Mutating a minibinder against the endoribonuclease YbeY

A phenylalanine on a loop rich in proline and glycine marks this site on YbeY, an endoribonuclease from Cystobacterineae. Beside it lie several strands and a helix.

Target sequence: MSSRRSSRSPPAGALTVLCSSKSAHATRLTQLAQSFAHTLKLGPSELSLSLVRDPAIRVLKREYFGIDAATDVLSFPAGDFPGPGPAPLGDIVISLDTAKRAAKDFGSTLEHELALYLAHGLLHLLGHDHQTKADARRMERLERQLLGHAGMLSRSDEL

Starting binder, 64 residues: MTEEQKQILRKNFSFLLRFAAKKLGEKALAEIKKTSKSFDDFFDKFADLVGENRDEIGFELKLI

Co-folded model of the target and the binder:
């Protein structure tokens, strides 16, 4: 029979992730982003991912959104670029400090909170929003689908 | 600009693009985009523009 290696690694999707962090969290988030891209059936794409602390994300929030406060995740869509090659989706910046507090506050895991922030940020880069209640419900459903397909439990199930 | 600086620029592309637009104006970036064949082509031209205007842009390369 054809020689097949057991290929149980996360799917190698069309998404290239450029991550600024060299941590186990960053490695897992890279693999999750690729899983999410596969679930969403994205074509060749590129994502910039940064895992930072509250001071750094607070600077970005103030500079680009006019609010001097830390936050959980920021998304910066890249815009449209014609021609061949991977489409740049944009930048996602996640605060590790905010994720840690949320995990404690909700009784969930740090990994679950980081995954939720990543899914949320990715959907924003793809043009989803939550300006209306219908948009918010659609976005929440997609987030659950992404986390579920990646084998992640809901916050309540993880207690 | 160095390879390290280009990597920082690429890893932070979208918010640094916004910062560059703020400092240099939208017209220069729009012209580069209009003449670019792909994102990679645009990025190379953008990196050149950032390098030529280091005094106005450079401090943001170390933001993250």
């Amino acid at each position: 029979m054809s020689s097949r290696r057991s290929s149980r690694s996360p799917p190698a999707g069309a998404l290239t992730v450029l991550c600024s962090s060299k941590s186990a969290h960053a490695t897992r988030l890279t693999q999750l982003a690729q899983s999410f891209a596969h679930t969403l059936k994205l074509g060749p794409s590129e994502l910039s991912l940064s895992l930072v602390r509250d001071p750094a994300i607070r600077v970005l929030k103030r500079e680009y959104f006019g609010i001097d406060a830390a936050t959980d995740v920021l998304s910066f869509p890249a815009g449209d670029f014609p021609g061949p090659g991977p489409a740049p989706l944009g930048d996602i910046v996640i605060s590790l400090d905010t994720a840690k507090r949320a995990a404690k506050d909700f009784g969930s895991t740090l990994e679950h909170e980081l995954a939720l922030y990543l899914a949320h940020g990715l959907l924003h880069l793809l043009g989803h929003d939550h300006q209306t209640k219908a948009d918010a419900r659609r976005m929440e459903r997609l987030e659950r689908q992404l986390l579920g397909h990646a084998g992640m439990l809901s916050r309540s199930d993880e207690l | 600009m160095t390879e390290e600086q280009k990597q920082i620029l690429r890893k932070n592309f979208s918010f640094l693009l916004r910062f560059a637009a703020k400092k240099l104006g939208e017209k220069a970036l729009a012209e580069i985009k209009k003449t670019s064949k792909s994102f990679d082509d645009f990025f190379d031209k953008f990196a050149d523009l950032v390098g030529e205007n280091r005094d106005e842009i450079g401090f943001e390369l170390k933001l993250i």

That phenylalanine, the target's Phe81, met side chains from all three binder helices, while the first helix also lay against the target's Phe76 and Asp91. Each round mutated the template, meaning the best design so far, and was compared with it. All structures and binding changes here came from a computer model's assessment of each interface, and none was measured.

Round 1. R18L and I64V were made together. The binder's Arg18 had rested on the target's Tyr64, Phe76 and Pro77 and hydrogen-bonded to the Pro77 backbone, while its Ile64 grazed the target's Ser50. After these mutations, the binder showed a predicted loss in affinity. No reliable pose emerged. Leucine cannot make arginine's side-chain hydrogen bond, a plausible cost, though this round could not separate the mutations.

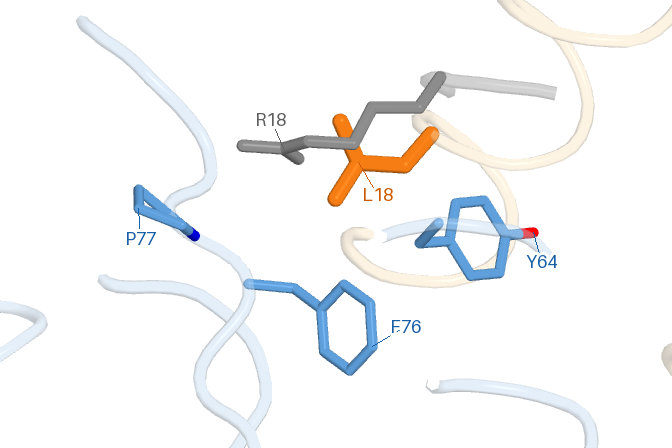
R18L beside the target's Tyr64, Phe76 and Pro77, with the old side chain gray, the new one orange and target residues blue. Here and below, any dashes link polar atoms that lie close in one sampled model; the discussion ignores those that don't recur across predictions.

Round 2. N12R was paired with S14W. Asn12 had brushed the target's Ser48, Ser50 and Asp91, while Ser14 nestled against Phe76, Gly90 and Asp91, hydrogen-bonding to Asp91 and the Phe76 backbone. Scoring placed the pair far below the template in predicted affinity. The complex could not be modelled with confidence. Tryptophan may have been too bulky for serine's niche, but the arginine could also have contributed.

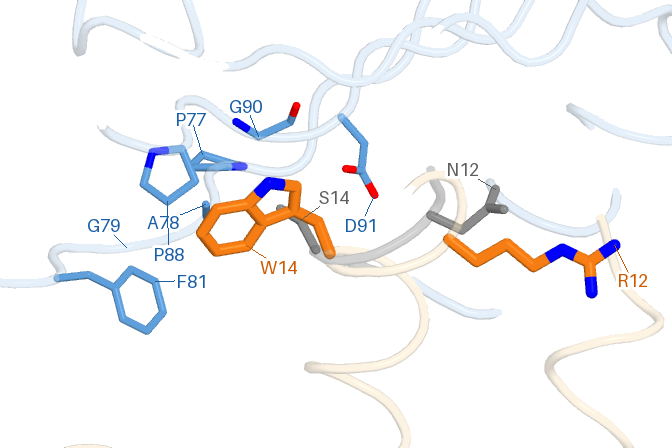
S14W and N12R laid onto the earlier pose, with target residues including Ala78, Phe81, Gly90 and Asp91.

Round 3. G58K added a side chain in the third helix, where Gly58 had made no lasting contact with the target. The predicted outcome was a loss of affinity. The binder's placement became uncertain, and the contacts offered no explanation.

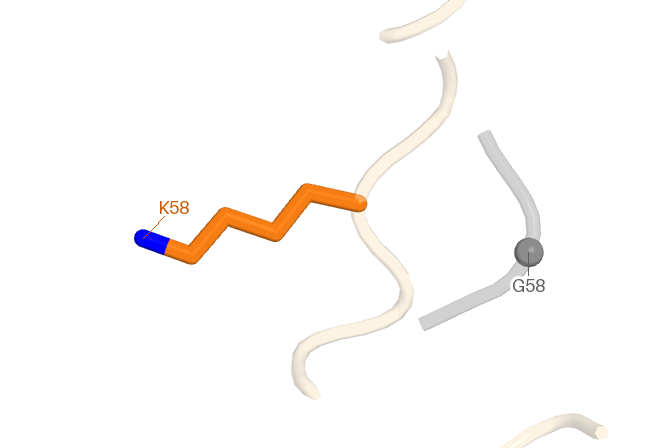
G58K laid onto the earlier pose, with no target residue near enough to draw.

Round 4. F19Y added a hydroxyl to a first-helix ring that had just reached the target's Glu63 and Tyr64. After this mutation, the binder was expected to bind more weakly than the template. No dependable pose was found. Perhaps the hydroxyl shed water without finding a hydrogen-bond partner.

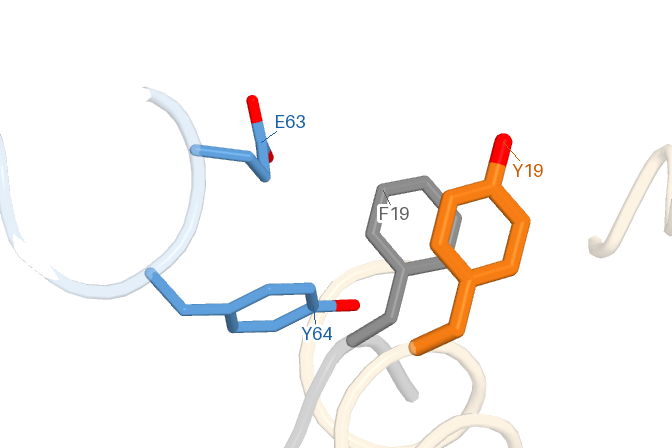
F19Y near the target's Glu63 and Tyr64.

Round 5. F13W enlarged a first-helix ring that had lain against the target's Ala78 and Phe81. The variant scored far below the template in predicted affinity. It had no trustworthy pose, but tryptophan's double ring may have overfilled the space beside the loop.

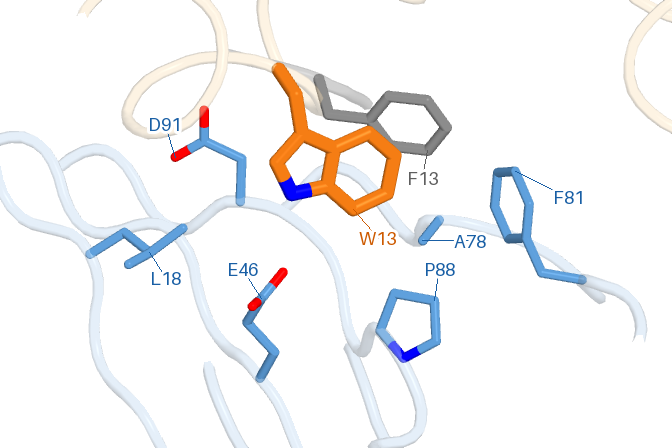
F13W among the target's Leu18, Glu46, Ala78, Phe81, Pro88 and Asp91.

Round 6. R10Y came with K37R. Arg10 had leaned on the target's Leu18, formed a salt bridge with Glu46 and bonded through its backbone to Ser48. Lys37, in a binder loop, had skimmed the target's Pro82, Gly83 and Pro84. The prediction was a large loss of affinity. No convincing complex was obtained. Tyrosine's inability to form the salt bridge was the likelier cause, since K37R preserved charge, but neither mutation was tested alone.

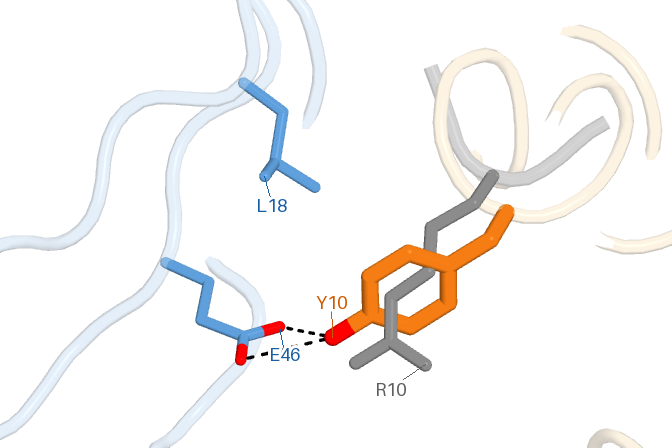
R10Y beside the target's Leu18 and Glu46.

Round 7. F39Y and F42I altered two third-helix rings. Both had pressed on the target's Phe81, and Phe39 also met Pro88. After the pair, the binder showed a steep computed drop in affinity. Its pose was unresolved. Adding a hydroxyl to one ring and replacing the other probably disturbed the nonpolar cluster around the target's Phe81, though their shares were unknown.

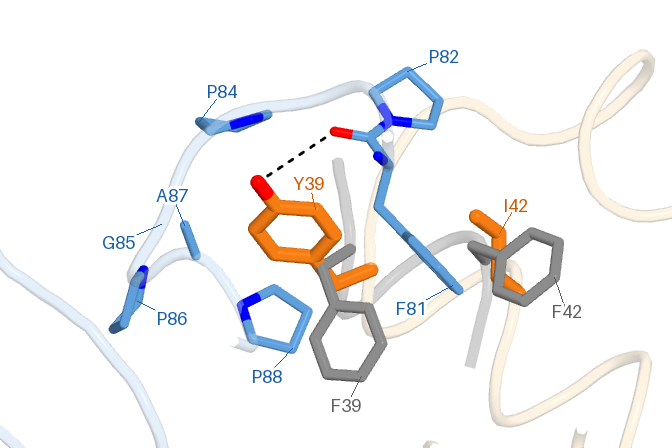
F39Y and F42I by the target's loop, including Phe81, Pro82 and Pro88.

Round 8. S14A removed the hydroxyl that had bonded to the target's Asp91 and Phe76 backbone, from a residue that also touched Gly90. Scoring put the variant above the template in predicted affinity. Ala14 kept serine's packing and its backbone bond to Asp91 and added contact with the target's Ala78. Elsewhere, the binder's Glu60 gained a hydrogen bond to the target's Tyr64. Alanine favors helices and is easier to bury than serine, which may have outweighed the lost bonds. S14A entered the template.

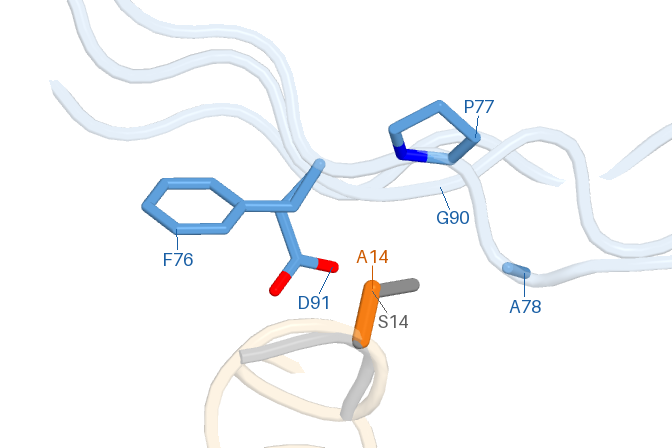
S14A with the target's Phe76, Pro77, Ala78, Gly90 and Asp91.

Round 9. R10L was combined with F19Y. Arg10 had engaged the target's Leu18, Glu46 and Ser48, and Phe19 in this template sat against the target's Tyr64. The computed outcome was a large loss of affinity. Leu10 retained the Leu18 and Ser48 contacts but lost the Glu46 salt bridge. Tyr19 only grazed the target's Tyr64, whose bond to the binder's Glu60 disappeared. The missing charge probably mattered, but F19Y had been unfavorable alone and may have shared the cost.

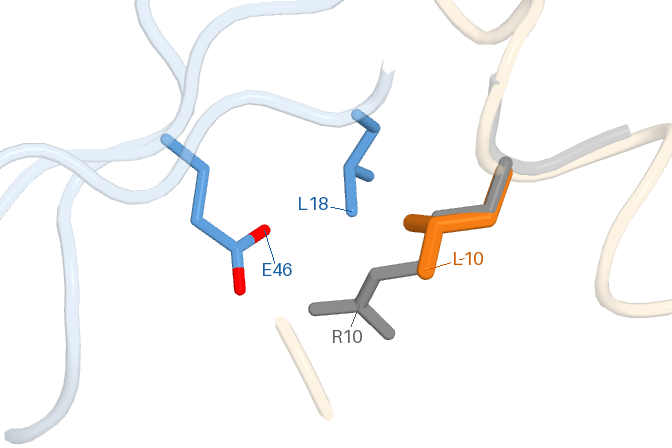
R10L beside the target's Leu18 and Glu46.

Round 10. F39A cut back the ring that had covered the target's Phe81 and Pro88. After this mutation, the binder had lower predicted affinity than the template. Ala39 touched only the target's Pro82. The binder's Arg10 and Lys11 picked up packing contacts, but its Arg10, Ala14 and Arg18 lost hydrogen bonds to the target's Ser48, Asp91 and Pro77, respectively. The ring apparently helped seat the whole binder.

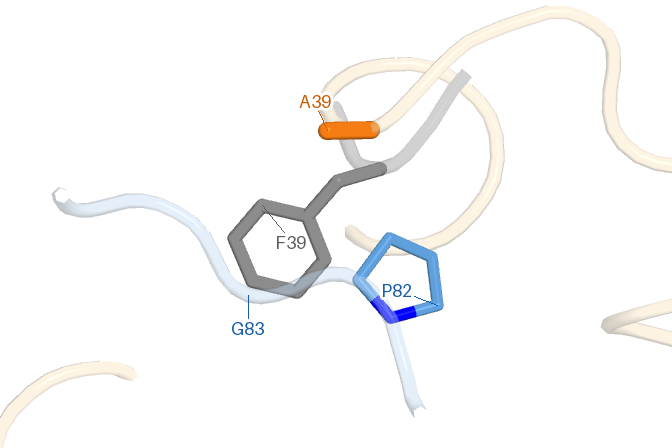
F39A near the target's Pro82 and Gly83, with the old binder laid onto the new pose.

Round 11. F13M put a flexible chain in place of the ring that had met the target's Ala78 and Phe81. The variant ranked far below the template in expected affinity. No pose was credible. With tryptophan also disfavored, this spot seemed to need phenylalanine's particular size and flatness, beyond simple hydrophobicity.

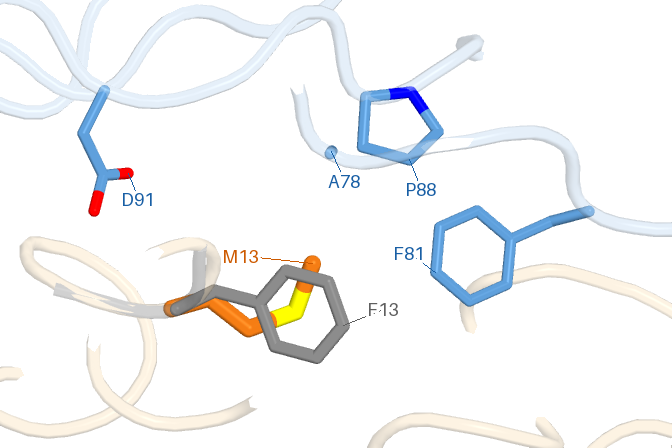
F13M with the target's Ala78, Phe81, Pro88 and Asp91.

Round 12. F15I replaced a first-helix ring that had contacted the target's Leu60, Tyr64 and Phe76, with a backbone bond to Asp91. The predicted result was a gain of affinity. Ile15 kept that bond and packed against Leu60, Phe76 and Asp91. The target's Tyr64 lost both this contact and its bond to the binder's Glu60. A rigid ring may have fitted this hollow less comfortably than a nonaromatic chain. F15I was carried forward.

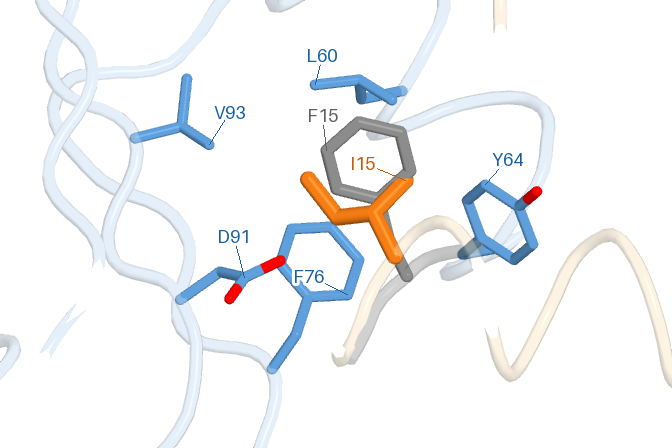
F15I among the target's Leu60, Tyr64, Phe76, Asp91 and Val93.

Round 13. F59L changed a third-helix residue that had no persistent contact with the target. After this mutation, the binder showed about the same predicted affinity as the template. Leu59 also stayed clear of the target, and either hydrophobic side chain presumably served the fold. The template kept Phe59.

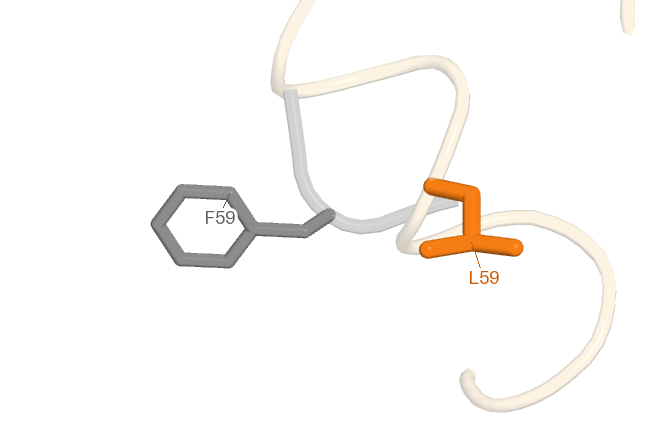
F59L, with no target residue close enough to show.

Round 14. K33Q removed a charge from the second helix, where Lys33 had bonded to the backbone of the target's Asp80 and lain against Phe81. Scoring placed it level with the template in predicted affinity. Gln33 made both contacts, suggesting that a long hydrogen-bond donor sufficed without a charge. Lys33 stayed.

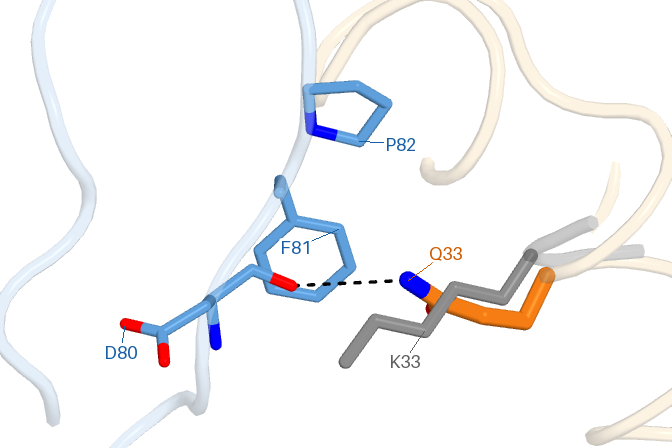
K33Q beside the target's Asp80, Phe81 and Pro82.

Round 15. I15V trimmed one carbon from the side chain touching the target's Leu60, Phe76 and Asp91. The prediction was essentially no change in affinity. Val15 no longer reached Leu60 but held the other contacts, including the backbone bond to Asp91, so Leu60 seemed to contribute little here. Ile15 remained.

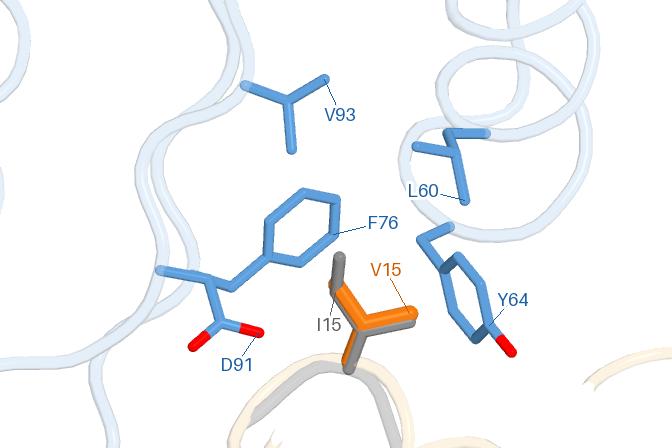
I15V with the target's Leu60, Tyr64, Phe76, Asp91 and Val93.

Round 16. I15R was joined by K37V. Ile15 had sat against the target's Leu60, Phe76 and Asp91, and Lys37 at the fringe of Pro82, Gly83 and Pro84. After both mutations, modelled affinity roughly matched the template's. Arg15 kept isoleucine's contacts and added a salt bridge to Asp91, a hydrogen bond to Ser50, and packing and a backbone bond with Tyr64. Val37 remained peripheral. The cost of stripping water from arginine may have offset its new bonds, or K37V may have masked a benefit. Neither was kept.

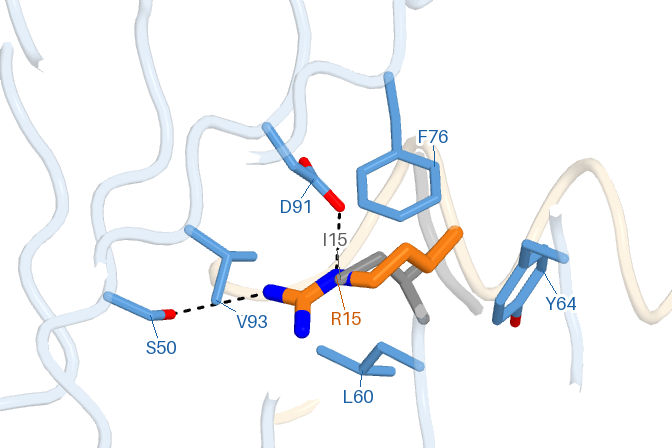
I15R among the target's Ser50, Leu60, Tyr64, Phe76, Asp91 and Val93.

Round 17. K11Q and N53H were introduced together. Lys11 had bonded through its backbone to the target's Ser48, while Asn53, in the third helix, had no regular target contact. The pair scored above the template in predicted affinity. Gln11 kept the same bond and His53 stayed off the interface, so the contacts neither explained the gain nor assigned it to one mutation. Both joined the template.

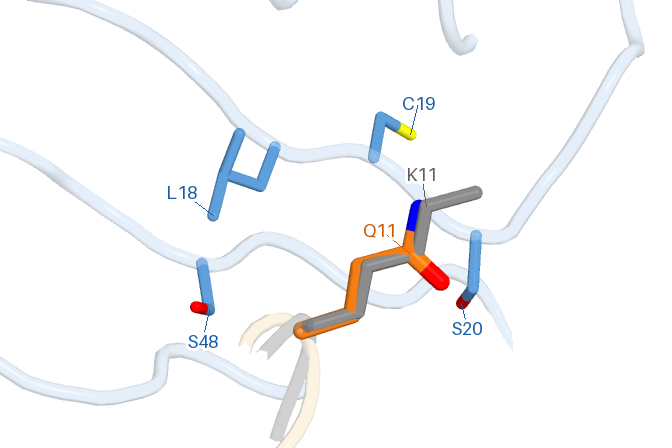
K11Q near the target's Leu18, Cys19, Ser20 and Ser48.

Round 18. R18L was made alone, replacing the arginine that had spanned the target's Tyr64, Phe76 and Pro77 and bonded to the Pro77 backbone. The predicted outcome was a loss of affinity. Leucine kept the two aromatic contacts but lost Pro77 entirely. The binder's Gln11 gained backbone partners in the target's Leu18 and Cys19, while its Arg10 lost the bond to the target's Ser48. Arginine's reach and hydrogen bonding probably mattered, which also fitted round 1, and Arg18 was retained.

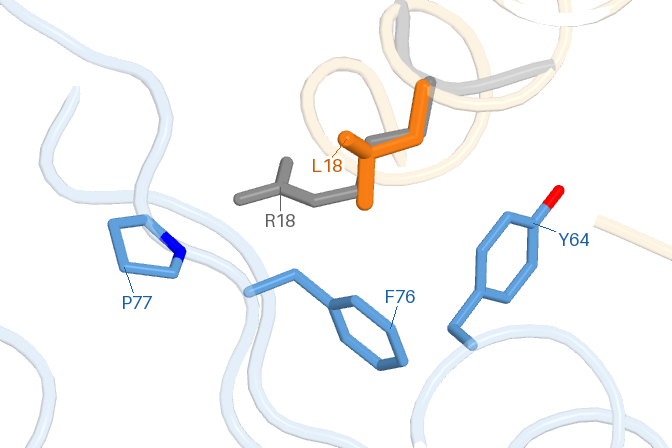
R18L with the target's Tyr64, Phe76 and Pro77.

The best design was the one from round 17, carrying K11Q, S14A, F15I and N53H. It ranked far above the start in predicted affinity, and its interface was modelled with confidence.

Final binder: MTEEQKQILRQNFAILLRFAAKKLGEKALAEIKKTSKSFDDFFDKFADLVGEHRDEIGFELKLI

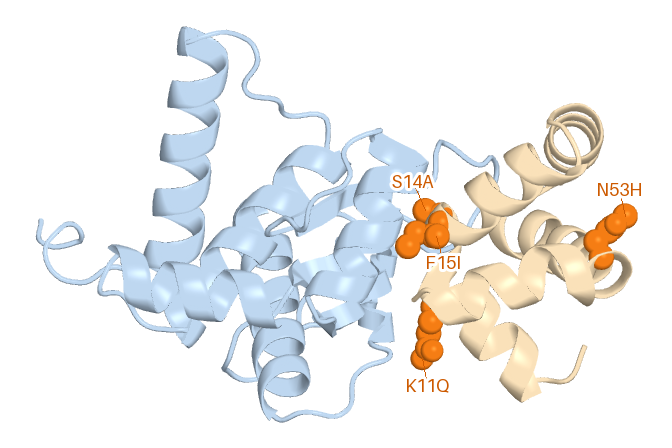
The final complex, with the target pale blue, the binder pale orange and side chains that differ from the start as orange spheres.

Against this target, the predictions favored a cluster of binder phenylalanines at 13, 39 and 42 around the target's Phe81, although position 42 was never tested alone. Binder position 33 accepted lysine or glutamine as a donor to the target's Asp80 backbone.

Along the first helix, they favored a small alanine at 14 and a nonaromatic side chain at 15, both against the target's Phe76 and Asp91. Isoleucine and valine served about equally at 15, as did arginine alongside K37V. Arg18 was preferred for reaching the target's Pro77 backbone, and Arg10 probably for pairing with the target's Glu46. The binder's Lys22 formed an untested salt bridge with the target's Glu63, and Gln11 and His53 were supported only as a pair.

The predictions argued against reshaping the rings around the target's Phe81, removing either arginine, and placing tyrosine at binder position 19, lysine at 58 or, probably, a bulky residue at 14. They also gave no reason to pursue polar bonds for their own sake, since fit appeared to matter more at positions 14 and 15.